The target was a lysozyme from Protostomia: MFSKLLILAALLGTTLANTCLHCICQVESGCKPIGCHMDVGSLSCGYYQIKLPYYEDCGQPGKRSGESTETAWKRCANEYSCATTCVENYIKRYGFECPGKGSCQKTARIHNGGPRGCQNSGTEGYWNKVHSCCGCS

The starting nanobody, numbered sequentially along its chain, was: EVQLVESGGGLVQPGRSLTLSCAASGFTFSSHSMGWYRQAPGKQRELVAAIYLTGPRYADSVKGRFTISRDNAKNSIYLQMNSLRPEDTALYYCAALVYENGNATFYWGQGTQVTVSS

This is the structural model for those sequences.
Amino acid sequence: MFSKLLILAALLGTTLANTCLHCICQVESGCKPIGCHMDVGSLSCGYYQIKLPYYEDCGQPGKRSGESTETAWKRCANEYSCATTCVENYIKRYGFECPGKGSCQKTARIHNGGPRGCQNSGTEGYWNKVHSCCGCS
Amino acid sequence: EVQLVESGGGLVQPGRSLTLSCAASGFTFSSHSMGWYRQAPGKQRELVAAIYLTGPRYADSVKGRFTISRDNAKNSIYLQMNSLRPEDTALYYCAALVYENGNATFYWGQGTQVTVSS
Repeated sequence: MFSKLLILAALLGTTLANTCLHCICQVESGCKPIGCHMDVGSLSCGYYQIKLPYYEDCGQPGKRSGESTETAWKRCANEYSCATTCVENYIKRYGFECPGKGSCQKTARIHNGGPRGCQNSGTEGYWNKVHSCCGCS
Repeated sequence: EVQLVESGGGLVQPGRSLTLSCAASGFTFSSHSMGWYRQAPGKQRELVAAIYLTGPRYADSVKGRFTISRDNAKNSIYLQMNSLRPEDTALYYCAALVYENGNATFYWGQGTQVTVSS
């Protein structure tokens, strides 16, 4: 009737719950270093599809002395740990306007919509995709 | 333990000024967003002012009358409230967003009452 493989896969799926940031990564790029692509009039790069102004606001992690911000941005966005640090710094900087939302909803909507992402109904669809991936609040 | 302690509330006449203070502890003060929310009776808590690392942001209803500032040496933020109106009557809360290890957690003070009446 029901295969043991199907039951085991369902249990493994629930025991391997994805983190909020992993699911944002998954929604943005399949969690891969996909390089830069044009998106709504400007380039978005890497694991989390980070734009240059976003990189500037997150404190420019990994930037080397004498290096252009553009070069540092493109490299950081395509390195998982650097890109993750940038996202975390961005949320630390701008998440204040999301009181009463769960941690992942704050993170997803600010990442997608910027400092006022939680007040922007246009980020609700993005949040729904992230929530479906992790079930996190 | 994160703690936020407000002070400076009181009863004032319309058109007068108050300064609210919030002393913070239990987190790295200079690297986190902080600010003020307020709640009038029967209303939801609303943003008054925030101080981001990039600068301040104000609700439209207080823009030009209120000023938020930060003193990193005292681990404190302030709200200078000028030209107070009866509509500003509320319980004022200091708040901080602390983001660590993938978790964005809001912390609230206990609130300080501001009453503006004739």

Every structure and outcome here was computed, so statements about affinity reflect prediction rather than measurement.

## Variant 1: A104F

We began in the binder's CDR3 with A104F. The original alanine made only a backbone hydrogen bond to target S103.

This mutation was expected to enhance affinity greatly, and the variant became the running best. F104 kept the hydrogen bond and added packing against target I91 and K92. Nearby, binder Y99 left I91 and gained a hydrogen bond to target E88. The ring probably covered a nonpolar stretch of helix that alanine could not reach.

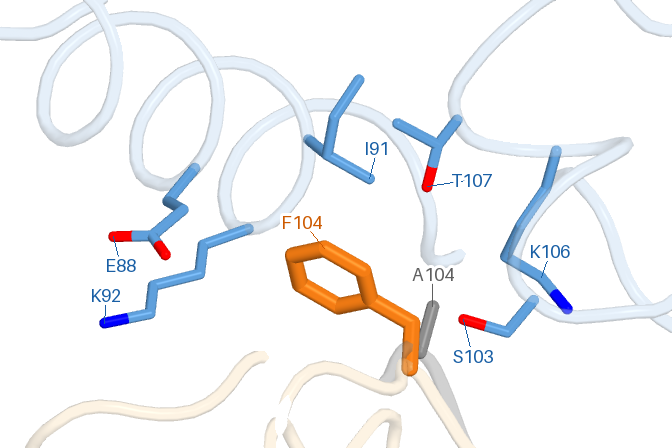
A104F is shown near target I91, K92 and S103, with the old side chain gray, the new one orange and target residues blue. In every panel, a dashed line is a polar contact in that particular model; the text goes by what most predictions agree on, which may be fewer bonds.

## Variant 2: F106T

Two positions along, F106T replaced a ring that lay against target F96, C98, P99 and K106.

A large reduction in affinity was expected. The binder could not be placed reliably, leaving no new contacts to inspect, but threonine was plausibly too short and polar for this largely hydrophobic patch.

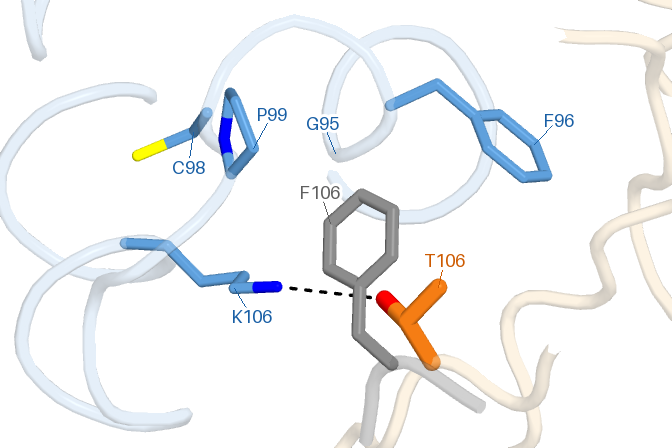
F106T is shown with target F96, C98, P99 and K106.

## Variant 3: Y52E

Over in CDR2, Y52E changed a tyrosine that touched target F96 and E97 and hydrogen-bonded to the latter.

The change was expected to reduce affinity. Those contacts disappeared, and the new glutamate sat close to E97, suggesting charge repulsion on top of lost packing.

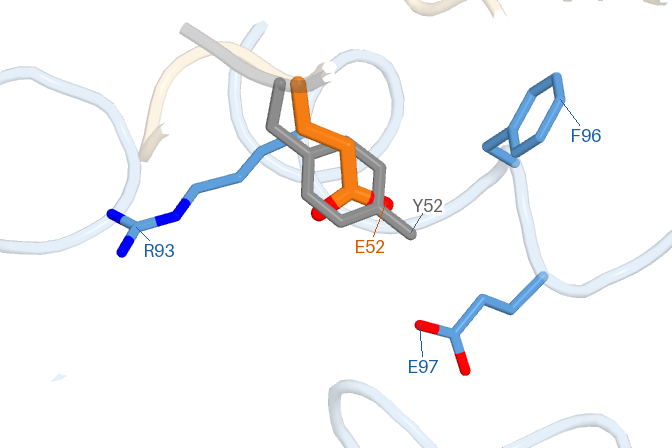
Y52E appears beside target R93, F96 and E97.

## Variant 4: H32A/P56T

H32A/P56T paired a mutation in CDR1 with one in CDR2. Neither original residue made consistent contact with the target.

Together they were expected to enhance affinity, and both joined A104F in the running best. The new residues made no consistent contact either, while binder T54 and F106 lost some packing. The contacts therefore did not explain the gain, and neither mutation could be credited alone.

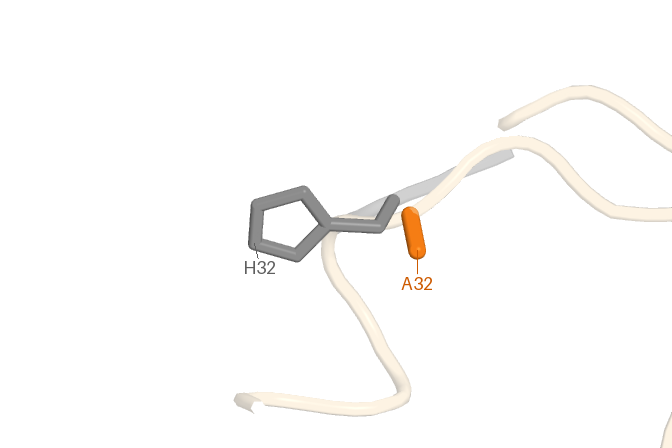
H32A is shown with no target residue near enough to draw.

## Variant 5: Y52R/F104Q

Y52R/F104Q exchanged two aromatic residues. In the running best, Y52 rested on target R93 and hydrogen-bonded to E97, while F104 covered target I91 and K92 and bonded through its backbone to S103.

The pair was expected to reduce affinity sharply, and no dependable binding arrangement emerged. Arginine may have been repelled by R93, or glutamine may have lost the ring's packing; the two effects could not be separated.

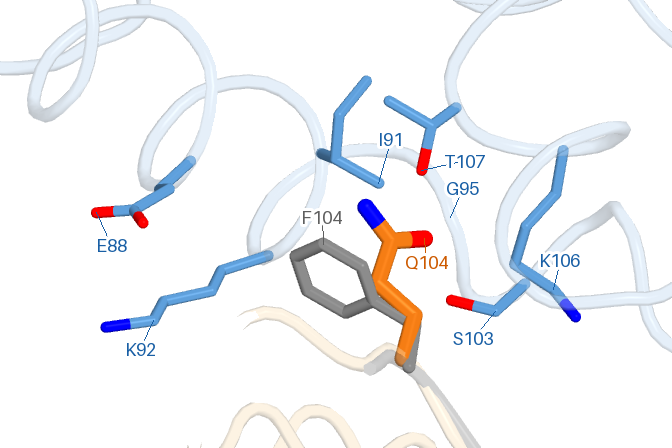
F104Q is shown near target I91, K92 and S103, with the variant laid onto the earlier design's pose.

## Variant 6: R57L

R57L removed a CDR2 arginine that packed against target E97 and formed a salt bridge with it, though it also lay near the positively charged target R116.

On balance, the mutation was expected to reduce affinity. Leucine still touched E97 but could not pair with its charge. Apparently the salt bridge was worth more than any relief from repulsion by R116.

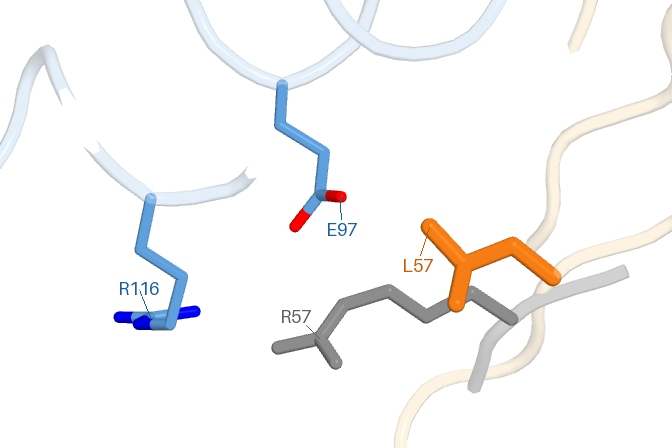
R57L appears with target E97 and R116.

## Variant 7: S33E/A95V

S33E/A95V altered two binder residues that contacted target F96. S33, in CDR1, also hydrogen-bonded to the backbone of target K92.

Here the expectation was a steep reduction in affinity, and the complex could not be modelled with confidence. Both replacements were larger, so crowding around F96 was a reasonable suspicion, as was burial of the glutamate's charge. Either mutation could have been responsible.

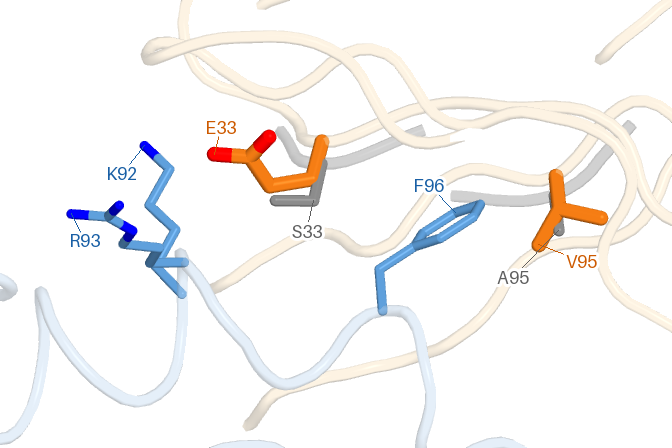
S33E/A95V is shown with target K92, R93 and F96.

## Variant 8: G35A

G35A added a methyl group to a CDR1 glycine that only grazed target F96.

That addition was expected to reduce affinity greatly. A35 now packed against F96, but binder A95 lost its own contact with that ring, and binder L47 lost target E97. New packing elsewhere, on target L21 and T107, evidently did not compensate. Perhaps glycine had left the space F96 needed to settle in.

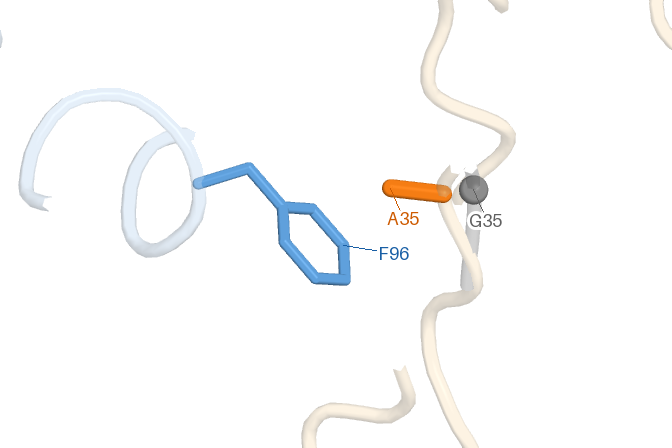
G35A is shown beside target F96, with the old binder laid onto the new pose.

## Variant 9: F106W

Back in CDR3, F106W enlarged the ring that, in the running best, sat against target F96 and P99.

Affinity was expected to be much reduced, and no trustworthy placement was found. Since the smaller threonine had also fared badly, this position seemed to depend on phenylalanine's particular size and shape.

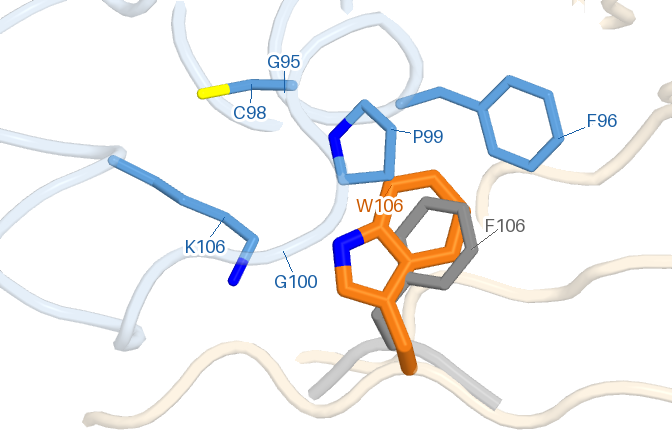
F106W appears among target F96, C98, P99 and K106.

## Variant 10: G55T

G55T put a side chain on a CDR2 glycine that had no regular contact with the target.

The variant was expected to enhance affinity and took over as the running best. T55 only brushed target R93, while binder Y52 gained packing on target K92 and lost its hydrogen bond to E97. Threonine may have restrained or reshaped the loop, though the contacts offered no clear explanation.

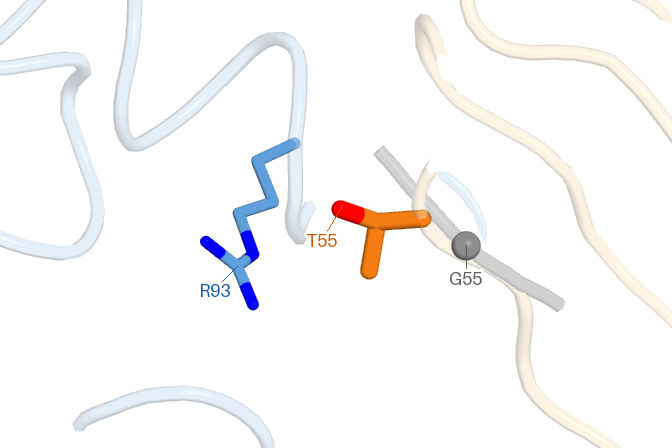
G55T is shown beside target R93.

## Variant 11: A96L/Y99W

A96L/Y99W enlarged two CDR3 residues. A96 had scarcely reached target F96, whereas Y99 lay against target E88 and K92 and hydrogen-bonded to E88.

The combination was expected to reduce affinity substantially. L96 remained marginal to the interface, and W99 kept the E88 interactions but traded K92 for target L21. Binder L47, L97 and F106 each lost some packing, despite new contacts from T55 and F104. Added bulk at either position may have unsettled the fit.

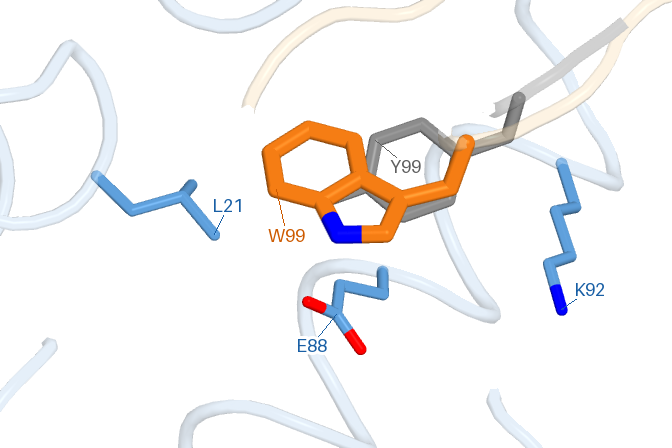
Y99W appears with target L21, E88 and K92.

## Variant 12: L97H

L97H replaced a CDR3 leucine nestled against target G95, F96 and K106.

A large reduction in affinity was the predicted result. Histidine still touched G95 and F96, but met K106 through a hydrogen bond in place of packing. That bond probably could not repay the cost of putting a polar ring where leucine had supplied hydrophobic surface.

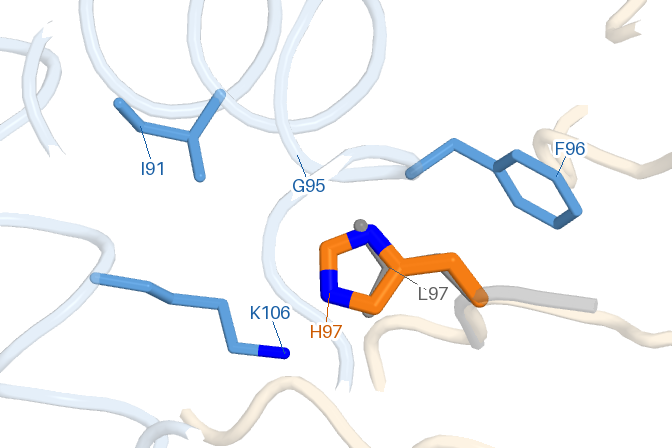
L97H is shown with target I91, G95, F96 and K106.

## Variant 13: G35Y

G35Y brought us back to the CDR1 glycine at the edge of target F96.

Tyrosine was expected to reduce affinity, though less severely than alanine had been. It packed against F96 and hydrogen-bonded to the backbone of target R93, but the binder adopted a different pose. This again suggested that the original arrangement had little room for a side chain here.

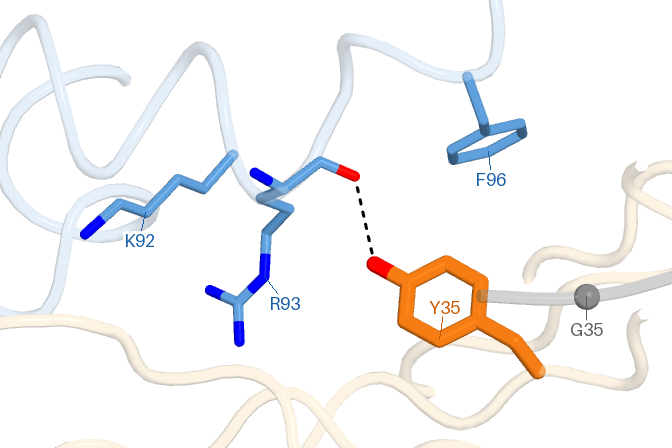
G35Y appears near target K92, R93 and F96.

## Variant 14: F106R

F106R introduced a positive charge where the binder's phenylalanine met target F96 and P99.

It was expected to reduce affinity severely, and the binding geometry was left uncertain. A flexible, charged side chain presumably made a poor partner for those rings. Threonine, tryptophan and arginine together pointed to a need for a closely fitted nonpolar group.

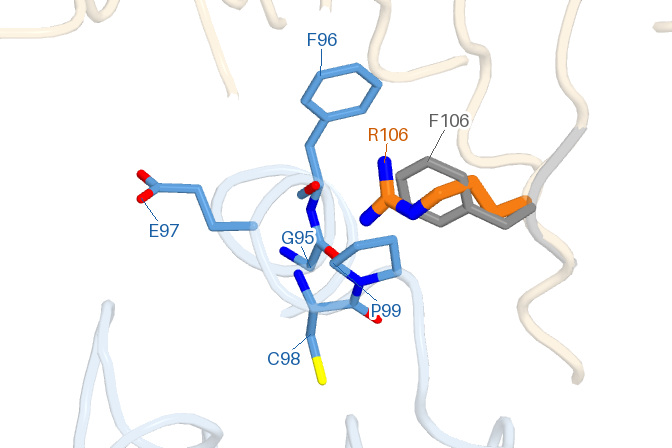
F106R is shown near target F96, E97 and P99, with the variant laid onto the earlier design's pose.

## Variant 15: M34S

M34S shortened a CDR1 methionine that had only glancing contact with target F96.

Expected affinity was essentially unchanged, so the running best kept methionine. Serine was just as peripheral, although binder F106 picked up packing on target K106. The side chain at position 34 likely contributed little to the interface.

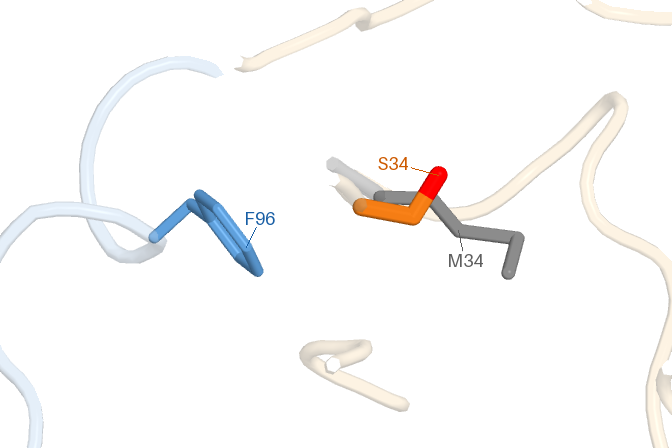
M34S is shown beside target F96.

## What the predictions favored

The best design overall was variant 10, carrying H32A/G55T/P56T/A104F: EVQLVESGGGLVQPGRSLTLSCAASGFTFSSASMGWYRQAPGKQRELVAAIYLTTTRYADSVKGRFTISRDNAKNSIYLQMNSLRPEDTALYYCAALVYENGNFTFYWGQGTQVTVSS

Its interface was modelled with confidence, and its mutations together were expected to enhance affinity greatly over the start.

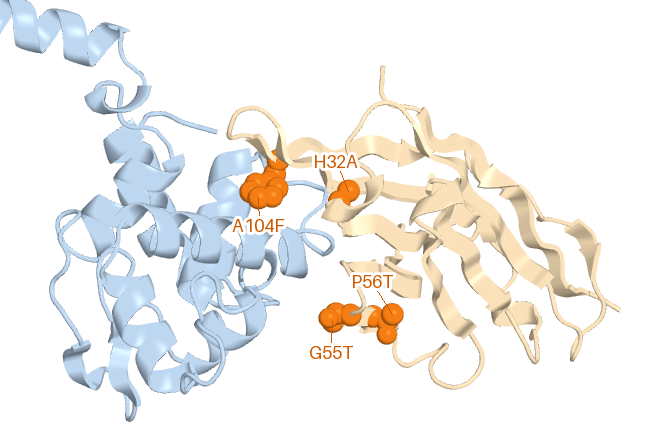
The whole final complex is shown with the target pale blue, the binder pale orange and the side chains that differ from the start as orange spheres.

So what did this target want? The predictions favored a snug, mostly hydrophobic cradle around target F96 and P99, built from binder Y37, L47, A50, A95, L97, F106 and W108. Among the residues tried, they preferred phenylalanine at 106, leucine at 97 and glycine at neighbouring 35.

Along the target's helix, they favored aromatic packing, with binder F104 on I91 and K92, Y99 on E88 and K92, and Y52 on K92 and R93. Binder R57 supplied a positive partner for target E97, while binder S33 and Y37 hydrogen-bonded to the target's backbone. At the margins, threonine at binder 55 and the A32/T56 pair were preferred for less obvious reasons.

The predictions argued against crowding target F96, putting polar side chains at binder 97 or 106, giving up the salt bridge, or facing target E97 with another negative charge.